The target was a DUF2344 domain-containing protein from the TACK group of archaea, and the sequence used may represent a single domain of it. The binding site lay mostly on beta strands and offered aromatic and nonpolar side chains alongside acidic and basic ones.

Target sequence: MLGFYENFPTNIHRIAAFTTSLSTKRLQRRIISVLHDVNCREFRFEEIACPTVPECTVIFEAGLAEAESFNYIDEEETRRVFTALRKTPFQTMDFFWAVRYYKGTEENRIPLKFDYYMLRVIFERNILEIQVFHERGPRYIFPEDIITFFVNEINKTSSRKTLKAV

The starting binder was a 90-residue miniprotein: RIYSVTVSQEDLETLEAAAERFEAAARSGDADDETRIAARGFRALVEALRRGSGETAVVELDEDRVDVLIFYKYLGSDRDEKRALRRALQ

A model of the two together, with the target as the first chain:
Amino acid sequence: MLGFYENFPTNIHRIAAFTTSLSTKRLQRRIISVLHDVNCREFRFEEIACPTVPECTVIFEAGLAEAESFNYIDEEETRRVFTALRKTPFQTMDFFWAVRYYKGTEENRIPLKFDYYMLRVIFERNILEIQVFHERGPRYIFPEDIITFFVNEINKTSSRKTLKAV
Amino acid sequence: RIYSVTVSQEDLETLEAAAERFEAAARSGDADDETRIAARGFRALVEALRRGSGETAVVELDEDRVDVLIFYKYLGSDRDEKRALRRALQ
């Protein structure tokens, strides 16, 4: 089932809730577009959170759940998800985020250990709930900062906040 | 980290093929560090599984060597590799 990870952990490390004025389908399309764009970019650590690692570049690799696995959100997957959304919105959208860290300058950067996160996004009426599980890694970006970054990227797409904390 | 796994011959062959693929990539040109780390990770997993007896083994893996395998377990492009890693790295 697209959007649902069958083995999502029960031990959740962070939860936050938000209100939205967008319809569920519009919000879900927005989320997929945001993650596709995030997958295409490199970030300075300070664009995401207060740096815990100086001189650090961050690369995200996010995938949408399907049954026992996740599919990387590239252009082809984005189109496939949009086709599914034409029929019916998802009840939840489960994601896997690999977070790669590179220390140093653009010319002389080295990989550090990576973080791996699972996110469950639950949609009910005008409420969006984000649950975060840290699968593995050093937590250079904390679970609460993952949520903040995700929400900030979604809100950048409009002049009014799409998501507001409850 | 210690794993208790049931490993089929098919899964072991799948993981061996992955180890060989990454080892070849690590040798053939200007391989990046992620490719070298993956090659070592897959090889370490295969060797640990071969030391186990029968279909069920208790495997001790260095977390630094398996760290990159978490990516391939969840986001890799090969369905058989993902399945084999899921079973081996439960």
């Amino acid at each position: 089932m697209l959007g649902f990870y069958e083995n999502f952990p029960t031990n959740i490390h962070r939860i936050a809730a938000f209100t939205t004025s967008l319809s569920t389908k519009r919000l879900q399309r927005r989320i997929i577009s945001v993650l596709h764009d995030v997958n295409c970019r490199e970030f300075r650590f300070e664009e995401i959170a207060c740096p815990t690692v100086p001189e650090c570049t961050v690369i995200f690799e996010a995938g949408l759940a399907e049954a026992e696995s996740f599919n990387y959100i590239d252009e082809e997957e984005t189109r496939r998800v949009f086709t599914a959304l034409r029929k019916t919105p998802f009840q939840t959208m489960d994601f896997f985020w690999a977070v790669r860290y590179y220390k140093g300058t653009e010319e002389n950067r080295i990989p550090l250990k990576f973080d791996y996160y699972m996110l469950r996004v639950i949609f009910e009426r005008n409420i969006l709930e984000i649950q975060v599980f840290h699968e593995r890694g050093p937590r250079y970006i904390f679970p609460e900062d993952i949520i903040t970054f995700f929400v900030n990227e979604i809100n950048k797409t409009s002049s009014r906040k799409t998501l507001k904390a409850v | 980290r210690i794993y208790s796994v049931t490993v089929s011959q098919e899964d072991l062959e799948t993981l061996e093929a992955a180890a060989e693929r990454f080892e070849a990539a690590a040798r053939s040109g200007d391989a990046d560090d992620e490719t070298r780390i993956a090659a070592r990770g897959f090889r370490a997993l295969v060797e640990a599984l071969r030391r186990g007896s029968g279909e069920t083994a208790v495997v001790e893996l260095d977390e630094d060597r398996v760290d990159v395998l978490i990516f391939y377990k969840y986001l890799g492009s090969d369905r058989d590799e993902k399945r084999a890693l899921r079973r081996a790295l439960q």

All structures and effects on binding described here were computed, and none was tested by experiment.

The binder met the target mainly through helix 3, with further contacts from helices 2 and 4. Each mutant was compared with the template, the best design up to that point. Substitutions always refer to the binder.

The first mutant, p.Ile70Val, had stronger predicted binding than the starting design. Isoleucine in helix 3 had rested against the target's Tyr116 and Arg136, and valine, one carbon smaller, kept both contacts. Elsewhere, binder Asp67 gained a salt bridge to target Arg136, and binder Leu75 reached target Tyr72. The smaller side chain may have let the helix settle more closely. This mutant became the template.

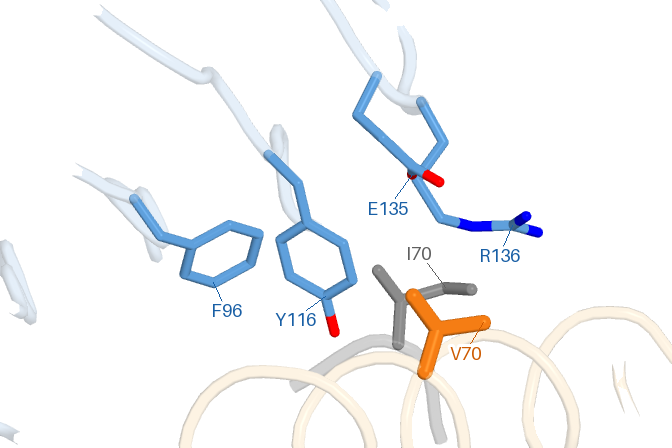
The p.Ile70Val substitution, with the old side chain in gray, the new one in orange, and target Phe96, Tyr116, Glu135 and Arg136 in blue. The close-ups each come from a single predicted structure, whose polar contacts are dashed; the discussion ignores those that don't recur across predictions.

With p.Phe71Arg, predicted binding was weaker. The phenylalanine, also in helix 3, had lain against target Glu61 and Ala98. Arginine formed a salt bridge with Glu61 and touched target Tyr116, but it brought a positive charge near target Arg100. Binder Leu75 also lost contact with target Phe70 and Tyr72. The new ion pair apparently could not make up for the repulsion and poorer packing, and phenylalanine stayed.

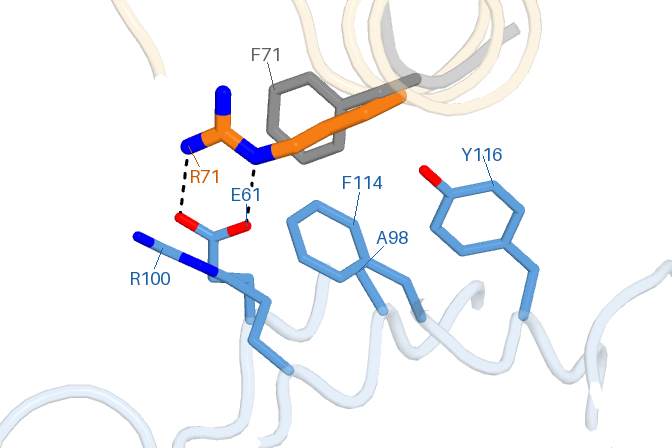
Position 71 in p.Phe71Arg, with target Glu61, Ala98, Arg100, Phe114 and Tyr116.

The p.Arg40Ala substitution made predicted binding much weaker. Neither residue at this helix 2 position touched the target consistently, yet the binder shifted its pose. Direct contacts did not explain the loss, although arginine may have helped support the binder's own structure. The template was unchanged.

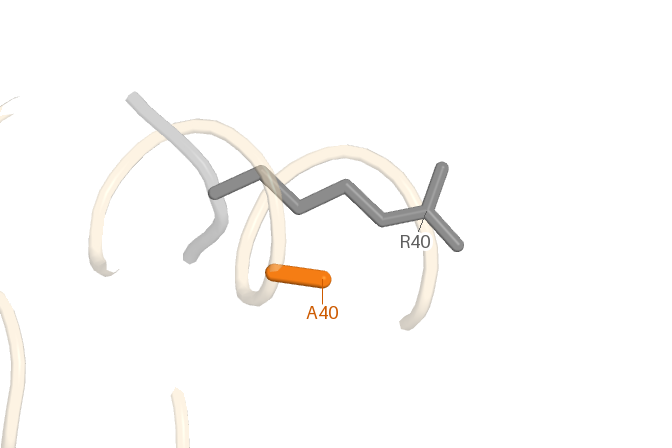
The p.Arg40Ala substitution, with the old binder overlaid on the new pose and no target residue near enough to draw.

Predicted binding was much weaker for p.Arg1Tyr. The binder's N-terminal arginine had sat near the like charge of target Arg136, whereas tyrosine lay against that residue and hydrogen-bonded to it. However, binder Glu63 lost its salt bridge to Arg136, and binder Leu75 left target Tyr72. A local gain may thus have disturbed the wider interface, and the mutant was dropped.

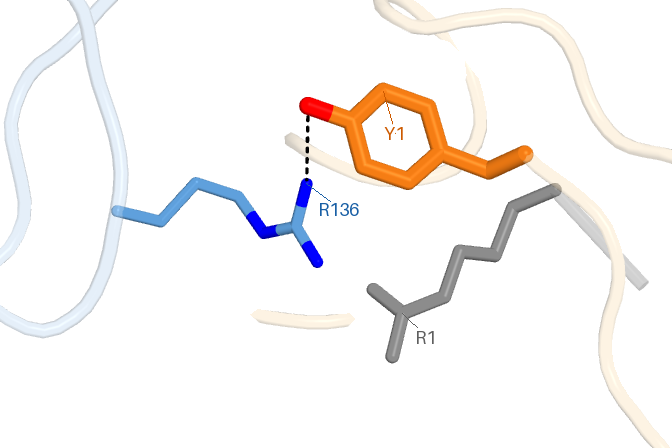
The p.Arg1Tyr substitution beside target Arg136.

In helix 3, p.Asp64Asn gave much weaker predicted binding. Aspartate had formed a salt bridge with Lys113 in a target loop, and asparagine made only a hydrogen bond to it. Because the two side chains are nearly the same shape, the missing negative charge was the likely cause. Aspartate was retained.

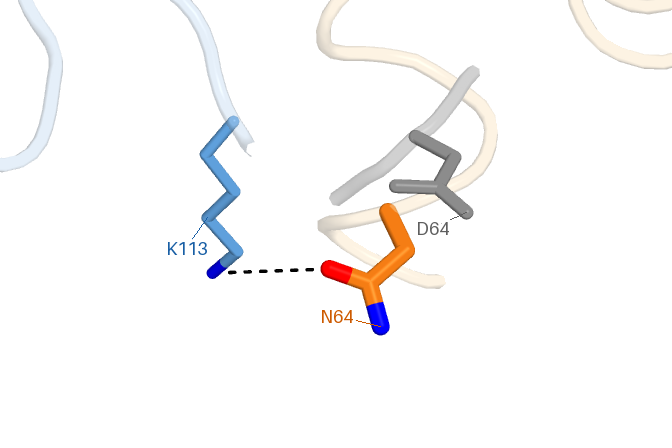
The p.Asp64Asn substitution next to target Lys113.

For p.Gly76Val, predicted binding was much weaker, and the binder could not be placed reliably on the target. The glycine, in the loop after helix 3, had only grazed target Phe70. Glycine can adopt backbone angles that are difficult for beta-branched valine, so the substitution may have distorted the turn. It was not carried forward.

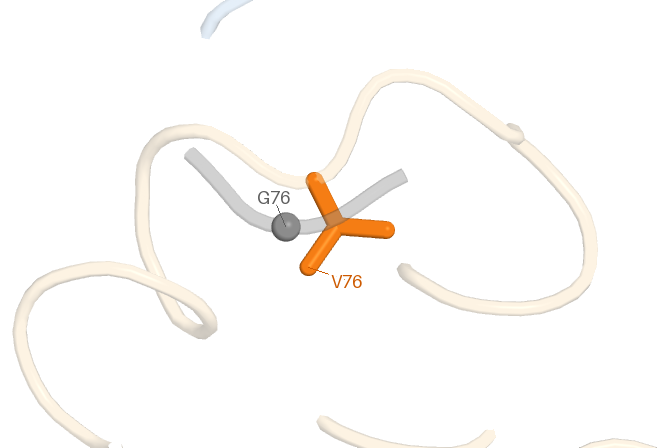
The p.Gly76Val substitution, with no target residue close enough to show.

The mutant p.Glu63His showed much weaker predicted binding. Glutamate in helix 3 had paired with target Arg136, while histidine leaned on target Lys113 instead. The contact between binder Leu75 and target Tyr72 disappeared too. A largely neutral side chain probably suited this basic region less well than an acidic one, and the template stood.

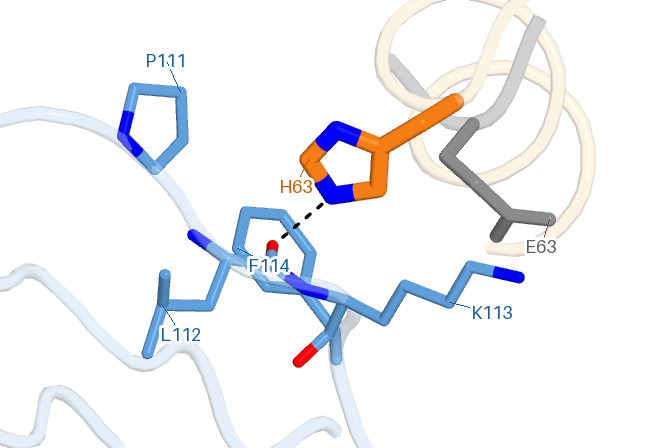
The p.Glu63His substitution near target Pro111, Leu112, Lys113 and Phe114, with the old binder overlaid on the new pose.

Introducing p.Asp67Tyr led to much weaker predicted binding. This helix 3 aspartate had formed salt bridges with target Lys113 and Arg136, and a backbone hydrogen bond with target Tyr116. Tyrosine traded them for packing against target Arg100, Phe114 and Tyr116. Binder Glu63 moved from Arg136 to Lys113, while binder Phe71 and Leu75 lost target Ala98 and Tyr72, respectively. Aromatic bulk seemed a poor replacement for a compact negative charge, so aspartate remained.

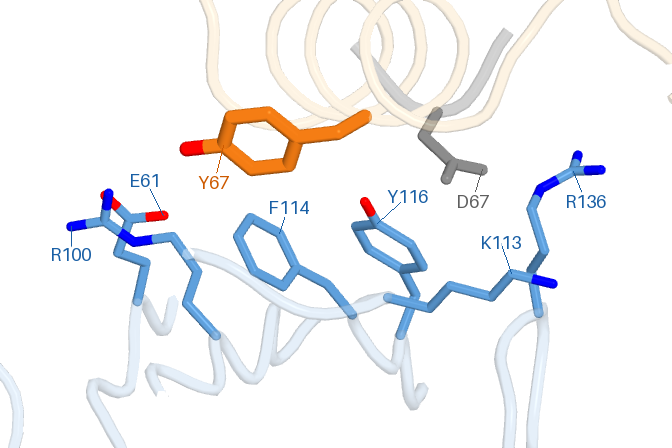
The p.Asp67Tyr substitution among target Arg100, Lys113, Phe114, Tyr116 and Arg136.

With p.Tyr74Glu, predicted binding became much weaker, and no dependable pose emerged. The helix 3 tyrosine had nestled among target Phe70, Phe96, Met118 and Glu135. It had hydrogen-bonded to Glu135 and shared a backbone hydrogen bond with target Phe70. Glutamate would put a negative charge in mostly nonpolar surroundings beside another acid, which probably accounted for the result. The template kept its tyrosine.

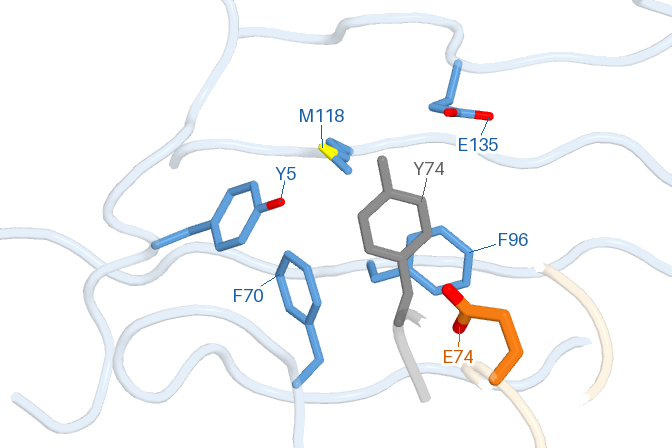
The p.Tyr74Glu mutant overlaid on the earlier pose, with target Tyr5, Phe70, Phe96, Met118 and Glu135.

In helix 1, p.Gln9Arg produced stronger predicted binding. Neither glutamine nor arginine made a persistent contact with the target, and binder Glu63 even lost its salt bridge to target Arg136. The contacts therefore offered no explanation for the gain. This mutant, which also carried p.Ile70Val, became the template.

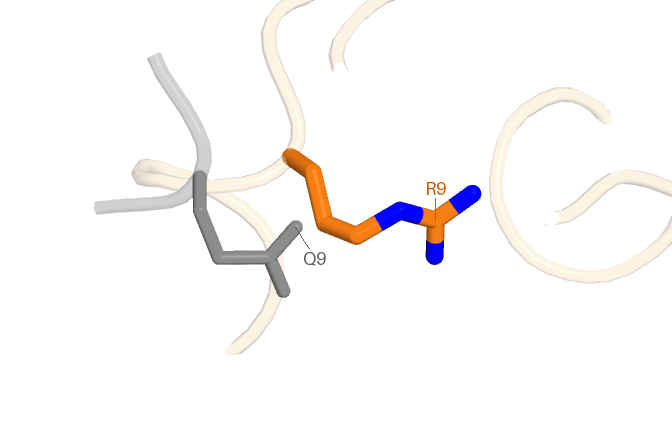
The p.Gln9Arg substitution, with no target residue within drawing range.

Predicted binding was much weaker with p.Glu63Ala. In this template the glutamate only brushed target Lys113, as did the alanine, so no change in contacts accounted for the result. Since histidine had also fared poorly here, the negative charge may have mattered at a distance, through attraction to the nearby basic residues. Glutamate was kept.

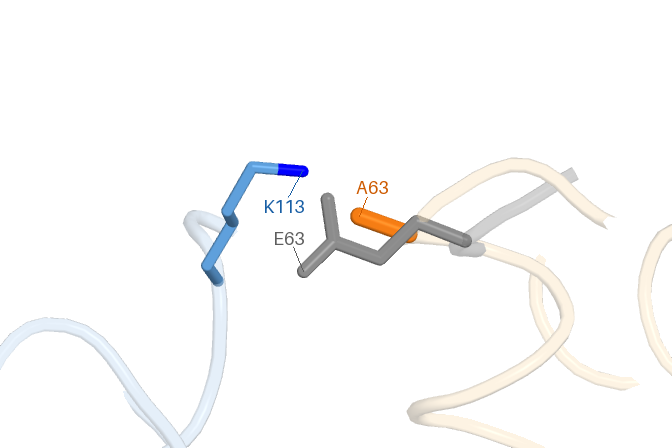
The p.Glu63Ala substitution near target Lys113.

The charge reversal p.Glu34Arg yielded stronger predicted binding. In the template, this helix 2 glutamate had formed a salt bridge with target Arg100 and touched target Phe114. Arginine paired with target Glu61 instead and lay against both Phe114 and Arg100, despite sharing the latter's charge. Binder Leu75 also gained contact with target Asn71. The long side chain's ability to reach Glu61 while packing along its length may have outweighed the repulsion. The substitution joined the template.

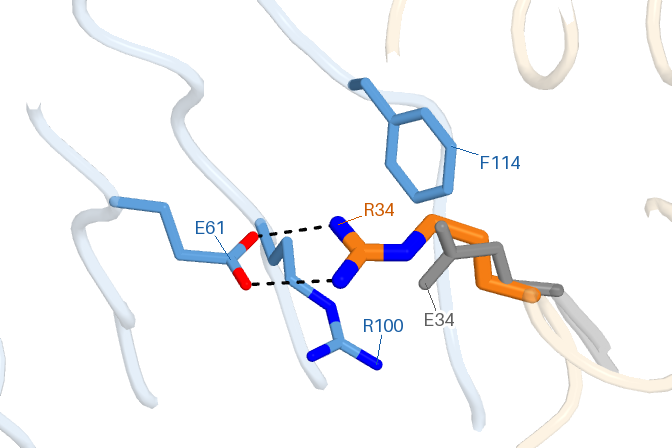
The p.Glu34Arg substitution with target Glu61, Arg100 and Phe114.

Back in helix 3, p.Phe71Leu resulted in much weaker predicted binding. Phenylalanine had by now spanned target Glu61, Ala98 and Tyr116, but leucine touched only Tyr116. Binder Asp32 lost a salt bridge to target Arg100, binder Arg34 lost its packing against target Arg100 and Phe114, and binder Arg1 approached the like charge of target Arg136. Hydrophobicity alone seemed insufficient without the broad ring, and leucine was not adopted.

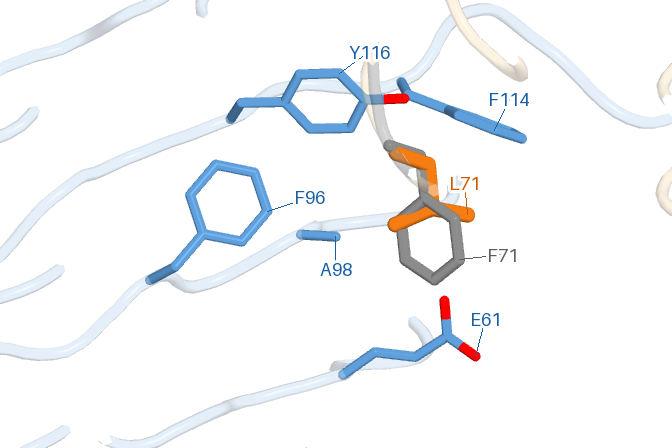
The p.Phe71Leu substitution facing target Glu61, Phe96, Ala98, Phe114 and Tyr116.

For p.Phe71Asn, predicted binding was much weaker. The small polar side chain hydrogen-bonded to target Glu61 but gave up the ring's packing, and binder Leu75 pulled away from target Phe70, Asn71 and Tyr72. Taken with arginine and leucine, this suggested that a flat aromatic surface at binder position 71 helped seat its neighbors. Phenylalanine stayed in place.

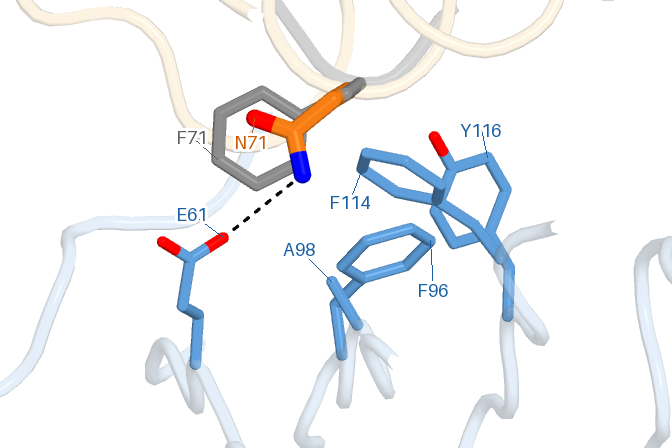
The p.Phe71Asn substitution facing target Glu61, Phe96, Ala98, Phe114 and Tyr116.

The p.Asp67Lys mutant had much weaker predicted binding. Lysine preserved the backbone hydrogen bond with target Tyr116, lay against target Phe114 and hydrogen-bonded to its backbone. However, the salt bridge to target Arg136 was gone, as was the contact between binder Leu75 and target Asn71. As with tyrosine, added packing apparently could not replace an acid in these basic surroundings. The template was left as it was.

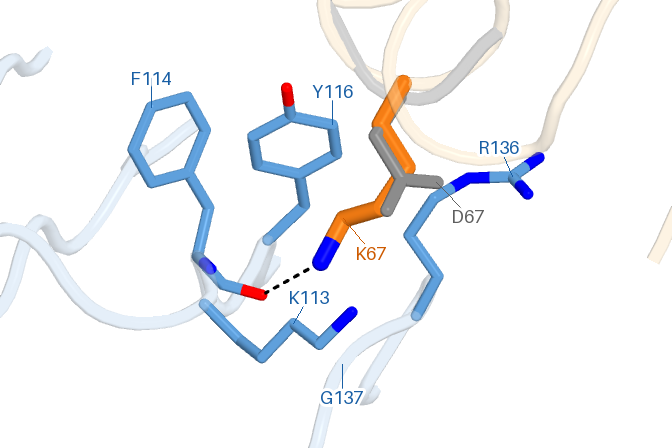
The p.Asp67Lys substitution among target Lys113, Phe114, Tyr116 and Arg136.

With p.Asp64Glu, predicted binding was essentially unchanged. The longer glutamate lost the salt bridge to target Lys113 and found no lasting partner. Set beside the asparagine result, this implied that negative charge at this position mattered more than the particular ion pair. The template retained aspartate.

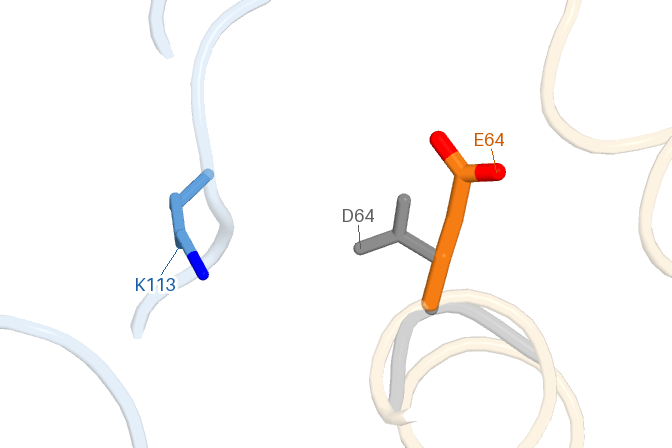
The p.Asp64Glu substitution near target Lys113.

The best design combined p.Gln9Arg, p.Glu34Arg and p.Ile70Val. Its predicted binding was much stronger than that of the starting design, and its interface was modeled with confidence.

Final sequence: RIYSVTVSREDLETLEAAAERFEAAARSGDADDRTRIAARGFRALVEALRRGSGETAVVELDEDRVDVLVFYKYLGSDRDEKRALRRALQ

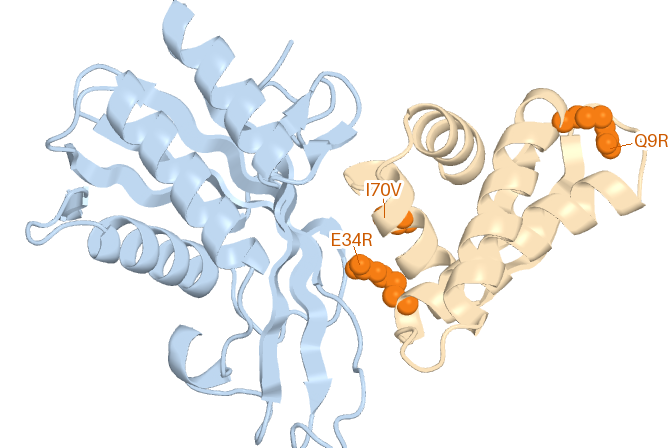
The final complex, with the target in pale blue, the binder in pale orange, and side chains that differ from the start as orange spheres.

For this target, the predictions favored an aromatic core on binder helix 3. Tyr74 occupied the patch formed by target Phe70, Phe96, Met118 and Glu135, while binder Phe71 covered target Glu61, Ala98 and Tyr116. Beside them, a small nonpolar valine suited binder position 70. Binder Leu75 extended the packing, and Lys82 and Arg86 in helix 4 met target Ser69 and Glu68, respectively, although these positions were not varied.

The predictions also favored acids at binder positions 63, 64 and 67, toward target Lys113 and Arg136, and arginine at binder position 34, reaching target Glu61. Arginine was preferred at binder positions 1, 9 and 40 for less evident reasons. The changes to avoid, by the same predictions, were removing charge from the acidic cluster, trading either core ring for the nonaromatic side chains tried, and placing a branched residue at binder Gly76.